# Reading an Antibody Interface on a Helix-Turn-Helix Domain

The target is a helicase helix-turn-helix domain-containing protein from Pseudobacteroides cellulosolvens; the sequence may be one domain of it. The binder is an antibody Fv, with a heavy chain (HC) and a light chain (LC).

Target sequence: MKTSTIEDHLSTFVASGELKISELIEQPRLDLIVSAFKKHGTAFIQPVKEELRDDVTYGELKLVKAYLMSGRY

Starting design: VH: EVQLVESGGGLVQPGRSLRLSCAASGFTFSDENMHWVRQVPGKGLEWVSGISSSGSYAGYVKSVKGRFTISRDNAKNSLYLQMNSLRAEDTALYYCVKLMDYVKDESESDSWGQGTLVTVSS VL: DIQMTQSPSTLSASVGDRVTITCRASQSVLRALAWYQQKPGKAPKFLIYKASNLARGTPSRFSGSGDGTEFSLTISSLQPDDFATYYCLETFKTPFTFGQGTKVEIK

The predicted pose of the binder on its target:
């Protein structure tokens, strides 16, 4: 199974509440990504990736986006 | 107090160009995504375009993609919409909009200008 | 692109009525859904964000619910100030899409 496929499944579970974001991303890192989403808005993943560059992966951005949209934060 | 003041609307012929401006005040403009929303008088709302706070990402509704360009100047607290190859269906009241960043405190809200009217007619 | 289908298009009601307006998205927009009120000659007024959160200044008789593809706005006891047109907006991805609107009229 490819890493991107695993991340897609994890994002689905985070969005549904079946998997907690705390099991996937440590709090300091989560806080960093959430701050970037606050700055750039939730619809635009590219500005978040551009800001965080090598500190984050697209997979992590997907997971945090799903978490934010679930309302479970 | 957040204020958004649009300008640059008017009557233009089809195929011509027009540039809308929006002067922003009362918030940290460089921290916010900005948007253009239009409304034909008596009709519904249509999102036209949005731009990220840094200006590095922009999105457009399909009917204007390739003809309209959204831009911003954070040093001047200004948002722009360059409208090329105008068509009759672009006739509308154009609003400059700050959408709420819903991770901010509850005192933050959407802000809408009063709109600037664009009429595209022969 | 996401299609937003809002219903009904027009709703006749009396002061004191419970009013419910719905929006359906063609694909999940998670909770990135807002509601607006608009009166003639005015810019839209922000009512609800994240599907169910009241914006500052929104009266408590307004409530929102839903996630994913199905959303509703409810006014528990309609007041004279509430006769207006209501729109939903998804802000999940560009292009953002408004519903076509629901005009709430006095019966």
């Amino acid at each position: 199974m490819k890493t991107s496929t695993i991340e897609d499944h994890l994002s689905t579970f985070v969005a549904s509440g079946e998997l907690k974001i705390s099991e996937l991303i440590e709090q300091p890192r989560l806080d960093l990504i959430v701050s970037a989403f606050k700055k750039h808005g939730t619809a635009f993943i590219q500005p978040v990736k551009e800001e965080l560059r090598d500190d984050v992966t697209y997979g992590e951005l997907k997971l945090v986006k799903a978490y934010l949209m679930s309302g479970r934060y | 107090e957040v204020q958004l003041v649009e300008s640059g609307g008017g009557l233009v012929q089809p195929g011509r160009s027009l540039r809308l401006s929006c002067a922003a005040s009362g918030f940290t403009f460089s921290d916010e995504n900005m948007h253009w929303v239009r409304q034909v008088p008596g009709k519904g709302l249509e999102w036209v375009s949005g731009i990220s706070s840094s200006g590095s990402y922009a999105g457009y509704v399909k009917s204007v993609k390739g003809r309209f360009t959204i831009s911003r100047d954070n040093a001047k607290n200004s948002l722009y919409l360059q409208m090329n190859s105008l068509r009759a269906e672009d006739t509308a009241l154009y609003y400059c909009v700050k959408l709420m960043d819903y991770v901010k405190d509850e005192s933050e809200s959407d802000s809408w200008g009063q709109g600037t009217l664009v009429t595209v007619s022969s | 692109d996401i299609q937003m289908t809002q219903s009904p298009s027009t709703l006749s009601a009396s002061v004191g009525d419970r009013v419910t307006i719905t929006c359906r998205a063609s694909q999940s927009v998670l909770r990135a859904l807002a509601w607006y009120q608009q009166k003639p000659g005015k810019a839209p007024k922000f009512l609800i964000y994240k599907a169910s959160n009241l914006a500052r200044g929104t009266p408590s008789r307004f409530s929102g619910s839903g996630d994913g593809t199905e959303f509703s706005l409810t006014i528990s006891s309609l007041q004279p100030d509430d006769f207006a047109t209501y729109y939903c907006l998804e802000t999940f991805k560009t292009p953002f899409t408004f519903g076509q609107g629901t005009k709430v009229e006095i019966k």

Residues marked HC or LC belong to the binder and unmarked ones to the target. Numbering runs sequentially along each chain, not by an antibody scheme. Structures and outcomes alike are computed: the binding verdicts come from how interfaces look in predicted structures, not from measurement.

In the starting model, F44 is a hub. HC N33, HC H35, HC Y57 and LC T94 all pack against it, and HC Y57 also reaches Q46 and P47. HC Y102, LC R31 and LC A32 lie against M69, HC V103 sits on K38, LC F96 covers A43, and LC K50 hydrogen-bonds to Y73. Each design below changes the best one so far, called the current lead.

## The F44 hub and the K38–K39 edge

The first design carries LC T94→Y, in CDR-L3. The LC T94→Y substitution is predicted to reduce affinity for the target. In the lead, the small threonine packs on F44; the tyrosine has no reliably modelled position. One inference is that the larger ring is hard to fit here. The lead is unchanged.

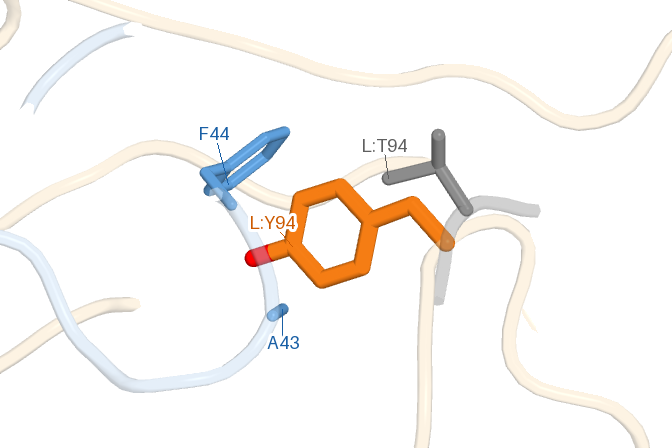
LC T94→Y with target residues A43 and F44; the old side chain is gray, the new one orange and the target blue. Only one of the repeated predictions is pictured each time, with dashes for its possible hydrogen bonds; a bond that most other predictions lack is treated as absent in the text.

The next design combines HC N33→T in CDR-H1, HC D101→Y in CDR-H3 and LC K93→M in CDR-L3. This triple variant is thought to leave the binder less able to bind the target. HC N33 packs on F44, HC D101 lies at the fringe of K38 and K39, and LC K93 has no lasting contact. None of the replacements is placed with confidence, so the loss can't be assigned to one of them. The starting design stays in the lead.

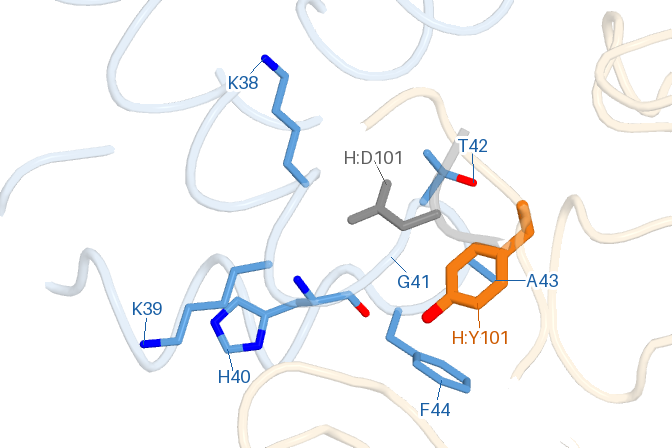
HC D101→Y, laid onto the earlier design's pose, with target residues K38, K39, H40, G41, T42, A43 and F44.

Another design pairs HC D101→V with LC L30→R, in CDR-L1. Here's my read on the pair: probably a loss in affinity. LC L30 has no steady contact in the lead, while HC D101 grazes K38 and K39. Valine removes a negative charge beside two lysines, which may contribute, but the new contacts are too uncertain to read. The lead stands.

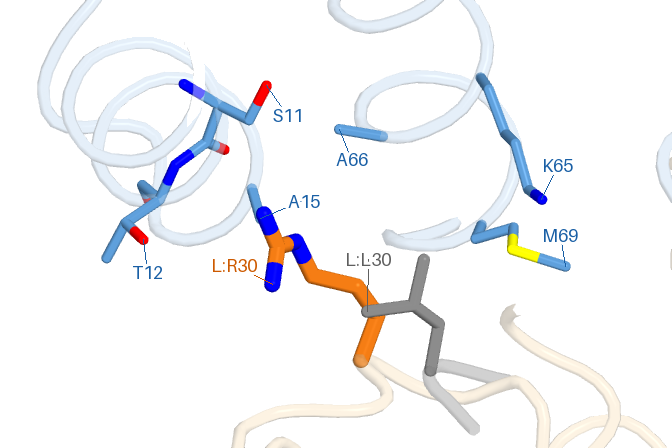
LC L30→R with target residues S11, T12, A15, K65, A66 and M69.

HC S52→W, in CDR-H2, comes together with HC D101→K. The paired substitution is predicted to reduce affinity for the target. HC S52 only brushes F44 and P47, and neither new side chain settles in a dependable pose. Lysine at HC 101 would put positive charge near K38 and K39, a plausible source of repulsion, though the tryptophan may matter as well. The lead does not change.

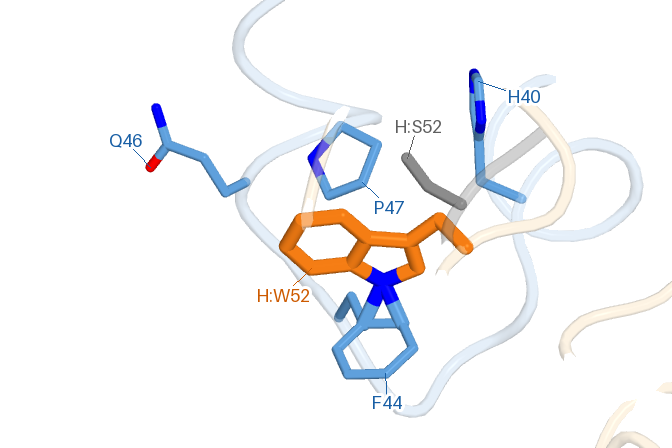
HC S52→W with target residues H40, F44, Q46 and P47.

A single mutation, HC G50→F, follows in CDR-H2. The HC G50→F variant is thought to leave this binder less able to bind the target. The glycine lies close to F44 with only slight contact, and the model can't place the phenylalanine securely. The likely problem is bulk where the lead has no side chain at all. The lead is kept.

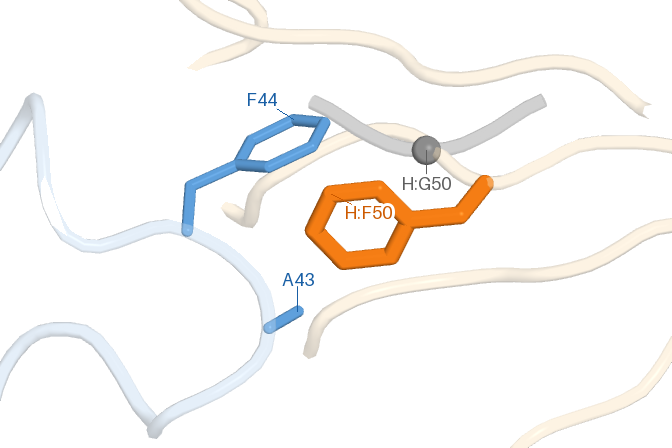
HC G50→F with target residues A43 and F44.

The same glycine changes in HC G50→N, joined by HC D101→N. Here's my read on the two together: probably a loss in affinity. Neither asparagine has a trustworthy position. HC D101→N takes away the negative charge near the lysines while keeping a similar size, so lost charge attraction is one possible reason, but the glycine change is not separated from it. The lead remains as it was.

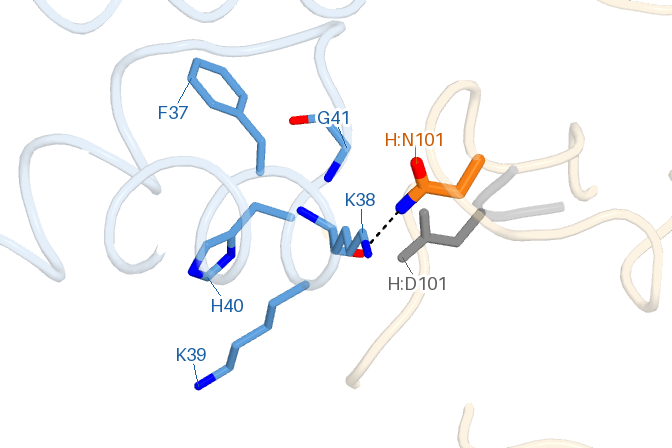
HC D101→N with target residues F37, K38, K39, H40 and G41.

HC N33→A trims the CDR-H1 side chain that packs on F44. The HC N33→A substitution is predicted to be neutral with respect to affinity for the target. The alanine merely grazes F44 and the whole pose shifts, so the contact appears dispensable in this setting. With no real gain, the lead is retained.

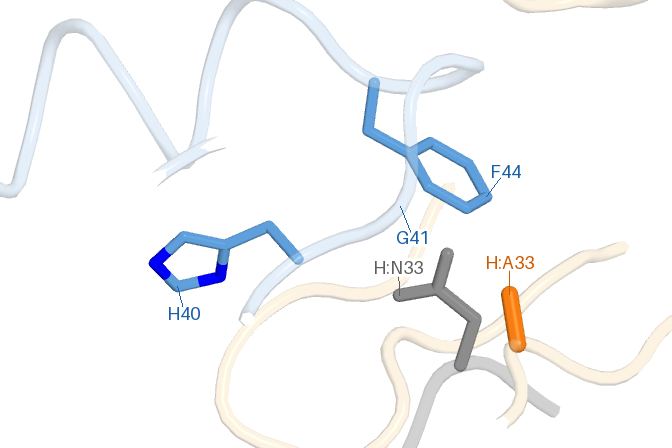
HC N33→A with target residues H40, G41 and F44.

## CDR-L1 at M69

LC R31→K swaps one positively charged side chain for another. The LC R31→K variant is thought to leave this binder far better able to bind the target, and it becomes the current lead. The direct contacts don't explain this: arginine packs on M69, whereas lysine makes only light contact with it. The pose shifts too, so the gain may come from the new arrangement as a whole.

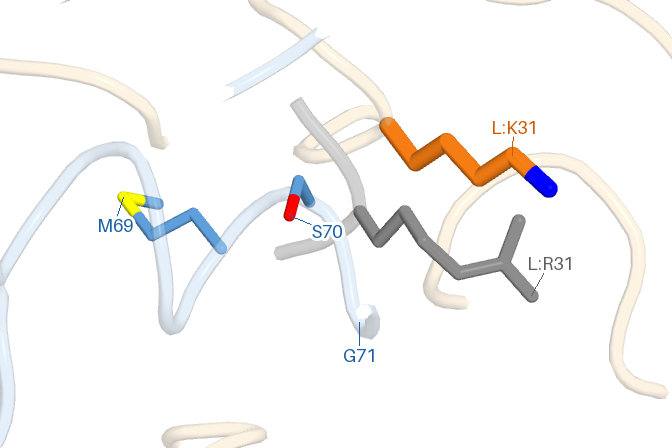
LC R31→K with target residues M69, S70 and G71.

## CDR-H2 from F44 to E50

HC S52→A and HC S56→Y are made together. Here's my read on the pair: probably a gain in affinity, and this design takes over as the current lead. HC A52 still packs on F44 as the serine did, but HC Y56 gives up the serine's hydrogen bond to E50 and finds no steady partner. Elsewhere, HC Y102 now packs on L68, HC K104 hydrogen-bonds to the backbone of K39, and LC K31 pairs backbone to backbone with M69. These additions may outweigh the lost bond; the two mutations' shares are unknown.

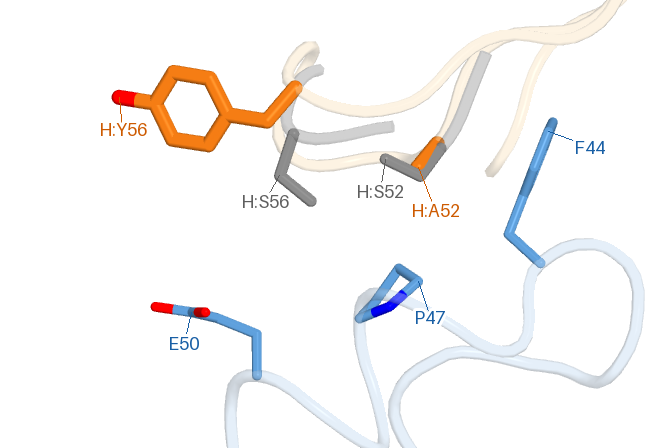
HC S52→A and HC S56→Y with target residues F44, P47 and E50.

## The CDR-H3 tip and M69

HC Y102→F is combined with LC V29→I. The double substitution is predicted to reduce affinity for the target. HC Y102 packs on L68 and M69 and hydrogen-bonds to the backbone of M69; phenylalanine keeps the packing but loses the bond. LC position 29 has no steady contact before or after. The lost bond is a candidate cause, but this design alone can't prove it. The lead holds.

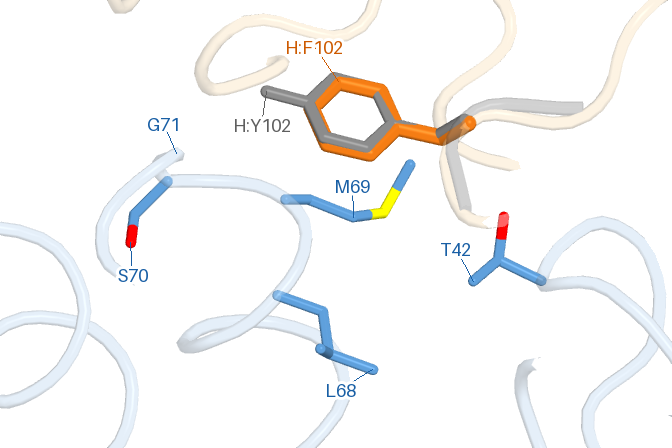
HC Y102→F with target residues T42, L68, M69, S70 and G71.

Three heavy-chain mutations come next: HC Y57→S, HC D101→P and HC Y102→E. This triple variant is thought to leave the binder far less able to bind the target. In the lead, HC Y57 packs on Q46 and P47, HC D101 packs on G41 and T42 and hydrogen-bonds to T42's side chain and backbone, and HC Y102 holds M69. No replacement has a dependable pose. Two aromatic rings and an acidic side chain disappear at once, a reasonable explanation for the size of the drop but not for any one mutation's share. The lead is untouched.

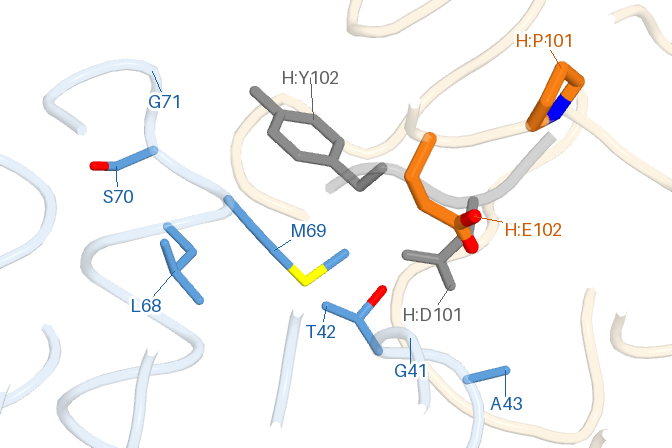
HC D101→P and HC Y102→E, laid onto the earlier design's pose, with target residues G41, T42, A43, L68, M69, S70 and G71.

HC Y102→F is then made alone. Here's my read on HC Y102→F: probably no real difference. The ring still packs on L68 and M69 without its hydrogen bond to M69's backbone, while HC K104 trades its bond to K39's backbone for packing on H40. Keeping the aromatic surface may be enough. The earlier loss with LC V29→I therefore can't be pinned on the missing bond. The lead stays put.

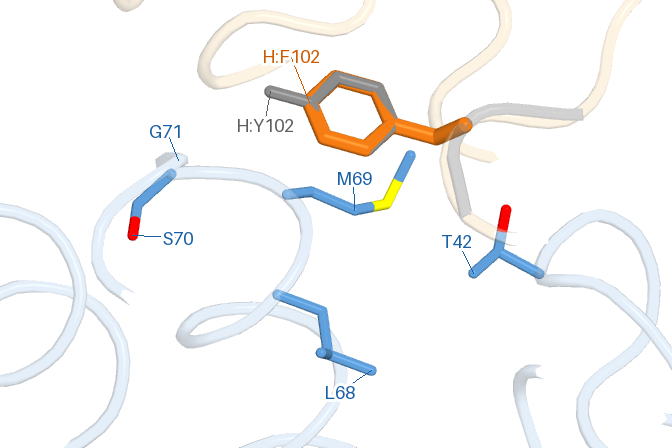
HC Y102→F, as a single mutation, with target residues T42, L68, M69, S70 and G71.

## CDR-L1 along the T12–A15 face

LC S28→P, LC V29→I and LC L30→G rewrite three neighboring positions. The triple substitution is predicted to enhance affinity for the target, and it becomes the current lead. LC P28 gains packing on T12 and LC I29 lightly touches M69, while LC G30 surrenders most of the leucine's packing on A15, A66, M69 and S70. LC D67, in the framework, forms a salt bridge with R72, HC V103 packs on K38, and LC A32 packs on M69. HC D101's packing on T42, HC Y102's on L68 and HC K104's bond to K39 are lost. The opposite charges of LC D67 and R72 may help, but the credit stays with the group.

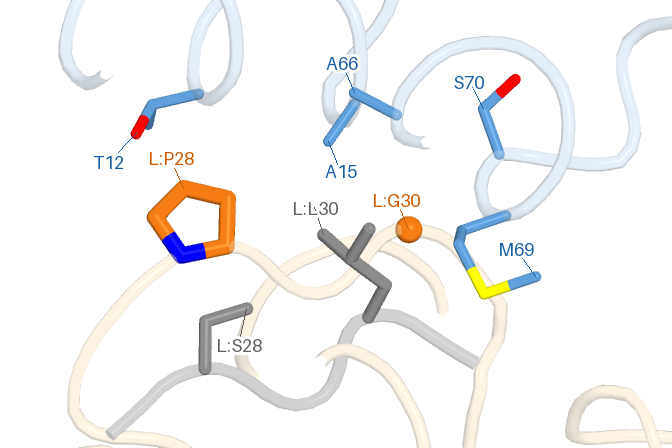
LC S28→P and LC L30→G with target residues T12, A15, A66, M69 and S70.

HC Y56→S and LC K31→R are tested together. This variant is thought to leave the binder just as able to bind the target. HC S56 restores the hydrogen bond to E50, and HC Y57 shifts its packing from P47 to F44. LC R31 keeps both the backbone pairing with M69 and the packing on S70, as might be expected of another long, positive side chain. The lead is not replaced.

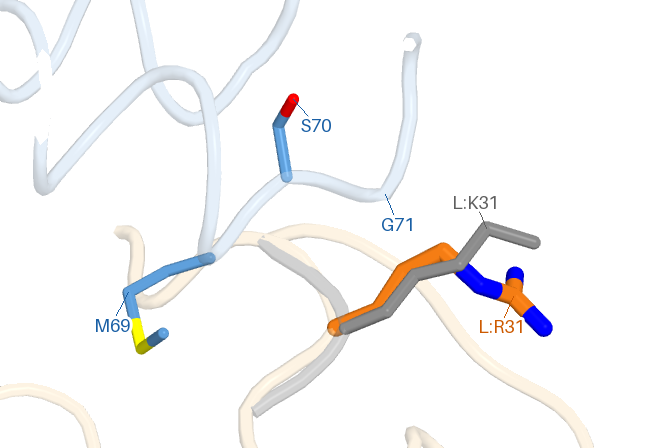
LC K31→R with target residues M69, S70 and G71.

LC K31→R also appears alone. Here's my read on LC K31→R: probably no real difference. Its contacts with M69 and S70 persist, and HC K104 adds packing on K38. The shared positive charge plausibly makes the two residues interchangeable in this pose, unlike in the starting one. The lead carries on.

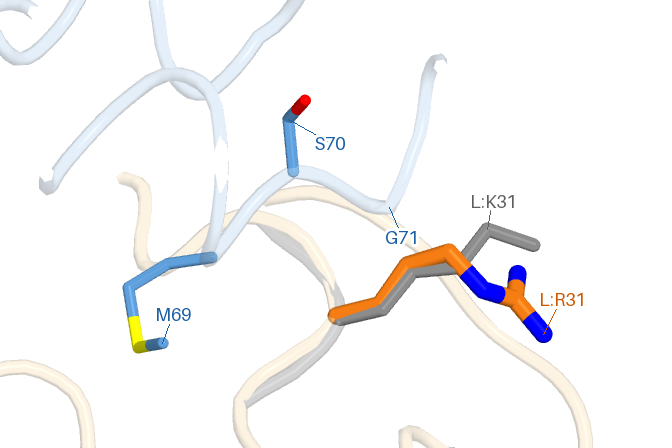
LC K31→R, as a single mutation, with target residues M69, S70 and G71.

HC Y56→S is next paired with LC P28→S. The pair is predicted to be neutral with respect to affinity for the target. HC S56 again bonds to E50 and HC Y57 moves from P47 to F44, while LC S28 replaces proline's packing on T12 with faint contacts to T12, A15 and S16. The gained bond may offset the weaker packing. The lead is the same as before.

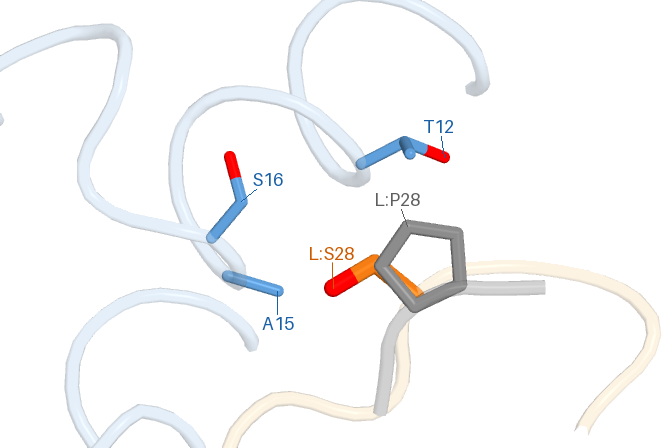
LC P28→S with target residues T12, A15 and S16.

## CDR-H2 at Q46, and M69 revisited

HC Y57→D replaces an aromatic ring with a small acid. The HC Y57→D variant is thought to leave this binder just as able to bind the target. Tyrosine packs on Q46 and P47; aspartate packs on F44 and Q46 and hydrogen-bonds to Q46's backbone. That polar bond may compensate for the lost ring. The lead remains in place.

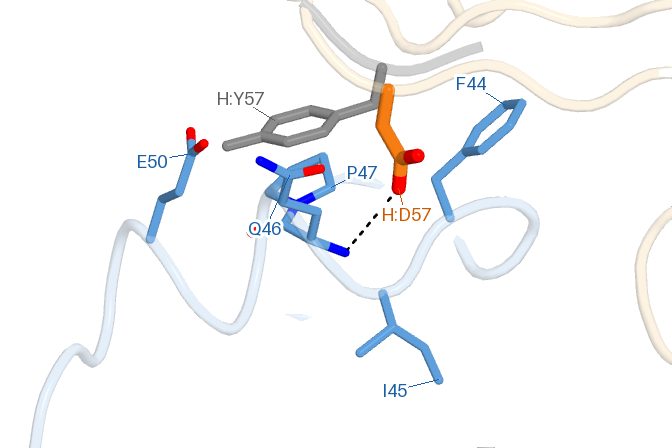
HC Y57→D with target residues F44, I45, Q46, P47 and E50.

HC Y102→K, LC K31→Q and LC A32→V all alter the surroundings of M69. Here's my read on the three together: probably a large loss in affinity. In the lead, HC Y102 packs on M69 and bonds to its backbone, LC K31 pairs with M69's backbone and packs on S70, and LC A32 packs on M69. None of these contacts can be confirmed in the variant. Trading an aromatic ring for a charged chain beside M69 may hurt, but the three effects aren't separated. The lead survives.

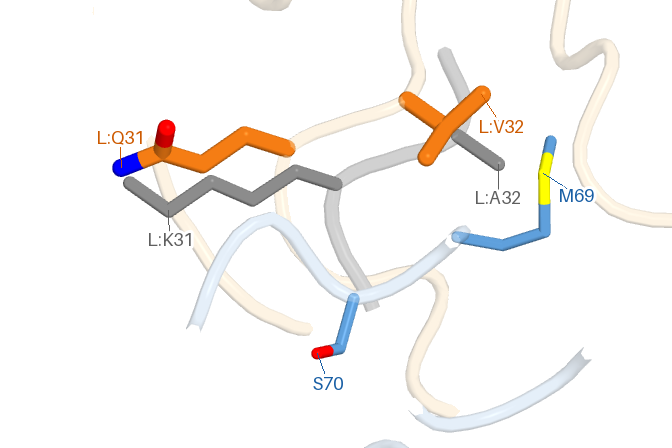
LC K31→Q and LC A32→V with target residues M69 and S70.

## The best design and what this target wants

The best design overall carries HC S52→A, HC S56→Y, LC S28→P, LC V29→I, LC L30→G and LC R31→K. It is predicted to bind far better than the starting design.

Best design: VH: EVQLVESGGGLVQPGRSLRLSCAASGFTFSDENMHWVRQVPGKGLEWVSGIASSGYYAGYVKSVKGRFTISRDNAKNSLYLQMNSLRAEDTALYYCVKLMDYVKDESESDSWGQGTLVTVSS VL: DIQMTQSPSTLSASVGDRVTITCRASQPIGKALAWYQQKPGKAPKFLIYKASNLARGTPSRFSGSGDGTEFSLTISSLQPDDFATYYCLETFKTPFTFGQGTKVEIK

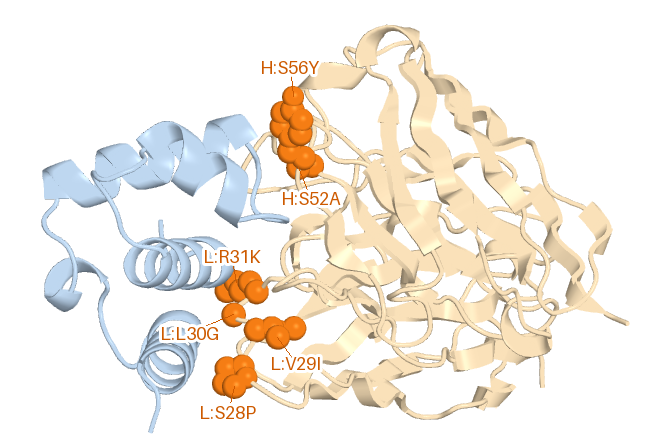
The whole complex, with the target pale blue, the binder pale orange and the side chains that differ from the starting design shown as orange spheres.

The predictions favor an aromatic residue at HC 102, against M69. Phenylalanine does about as well as tyrosine when tested alone, while glutamate and lysine appear only in groups that fare far worse. At HC 101 they favor aspartate, which in the best model hydrogen-bonds to T42. Every replacement there coincides with a loss, though always alongside other mutations.

Around F44, they favor keeping HC G50 free of a side chain: phenylalanine alone is unfavorable, and asparagine fails in company. LC T94 is better left small than made tyrosine. HC N33 bonds to H40's backbone and packs on F44 in the best model, yet alanine costs little in the starting one. HC 57 accepts tyrosine or aspartate, and HC 56 seems to tolerate tyrosine or serine.

In CDR-L1, a long positive side chain suits LC 31. Lysine helps greatly at first, but arginine matches it once the pose has settled. LC A32 fits as a small residue on M69; valine is untested alone. Proline, isoleucine and glycine at LC 28 to 30 work as a set, with proline probably not essential. LC F92, packed on A15, A66 and M69, and LC D67, paired with R72, are sensible contacts to preserve, though neither is tested directly.

Above all, the predictions advise against bulk at HC G50, loss of the acid at HC 101, and charge in place of the ring at HC 102.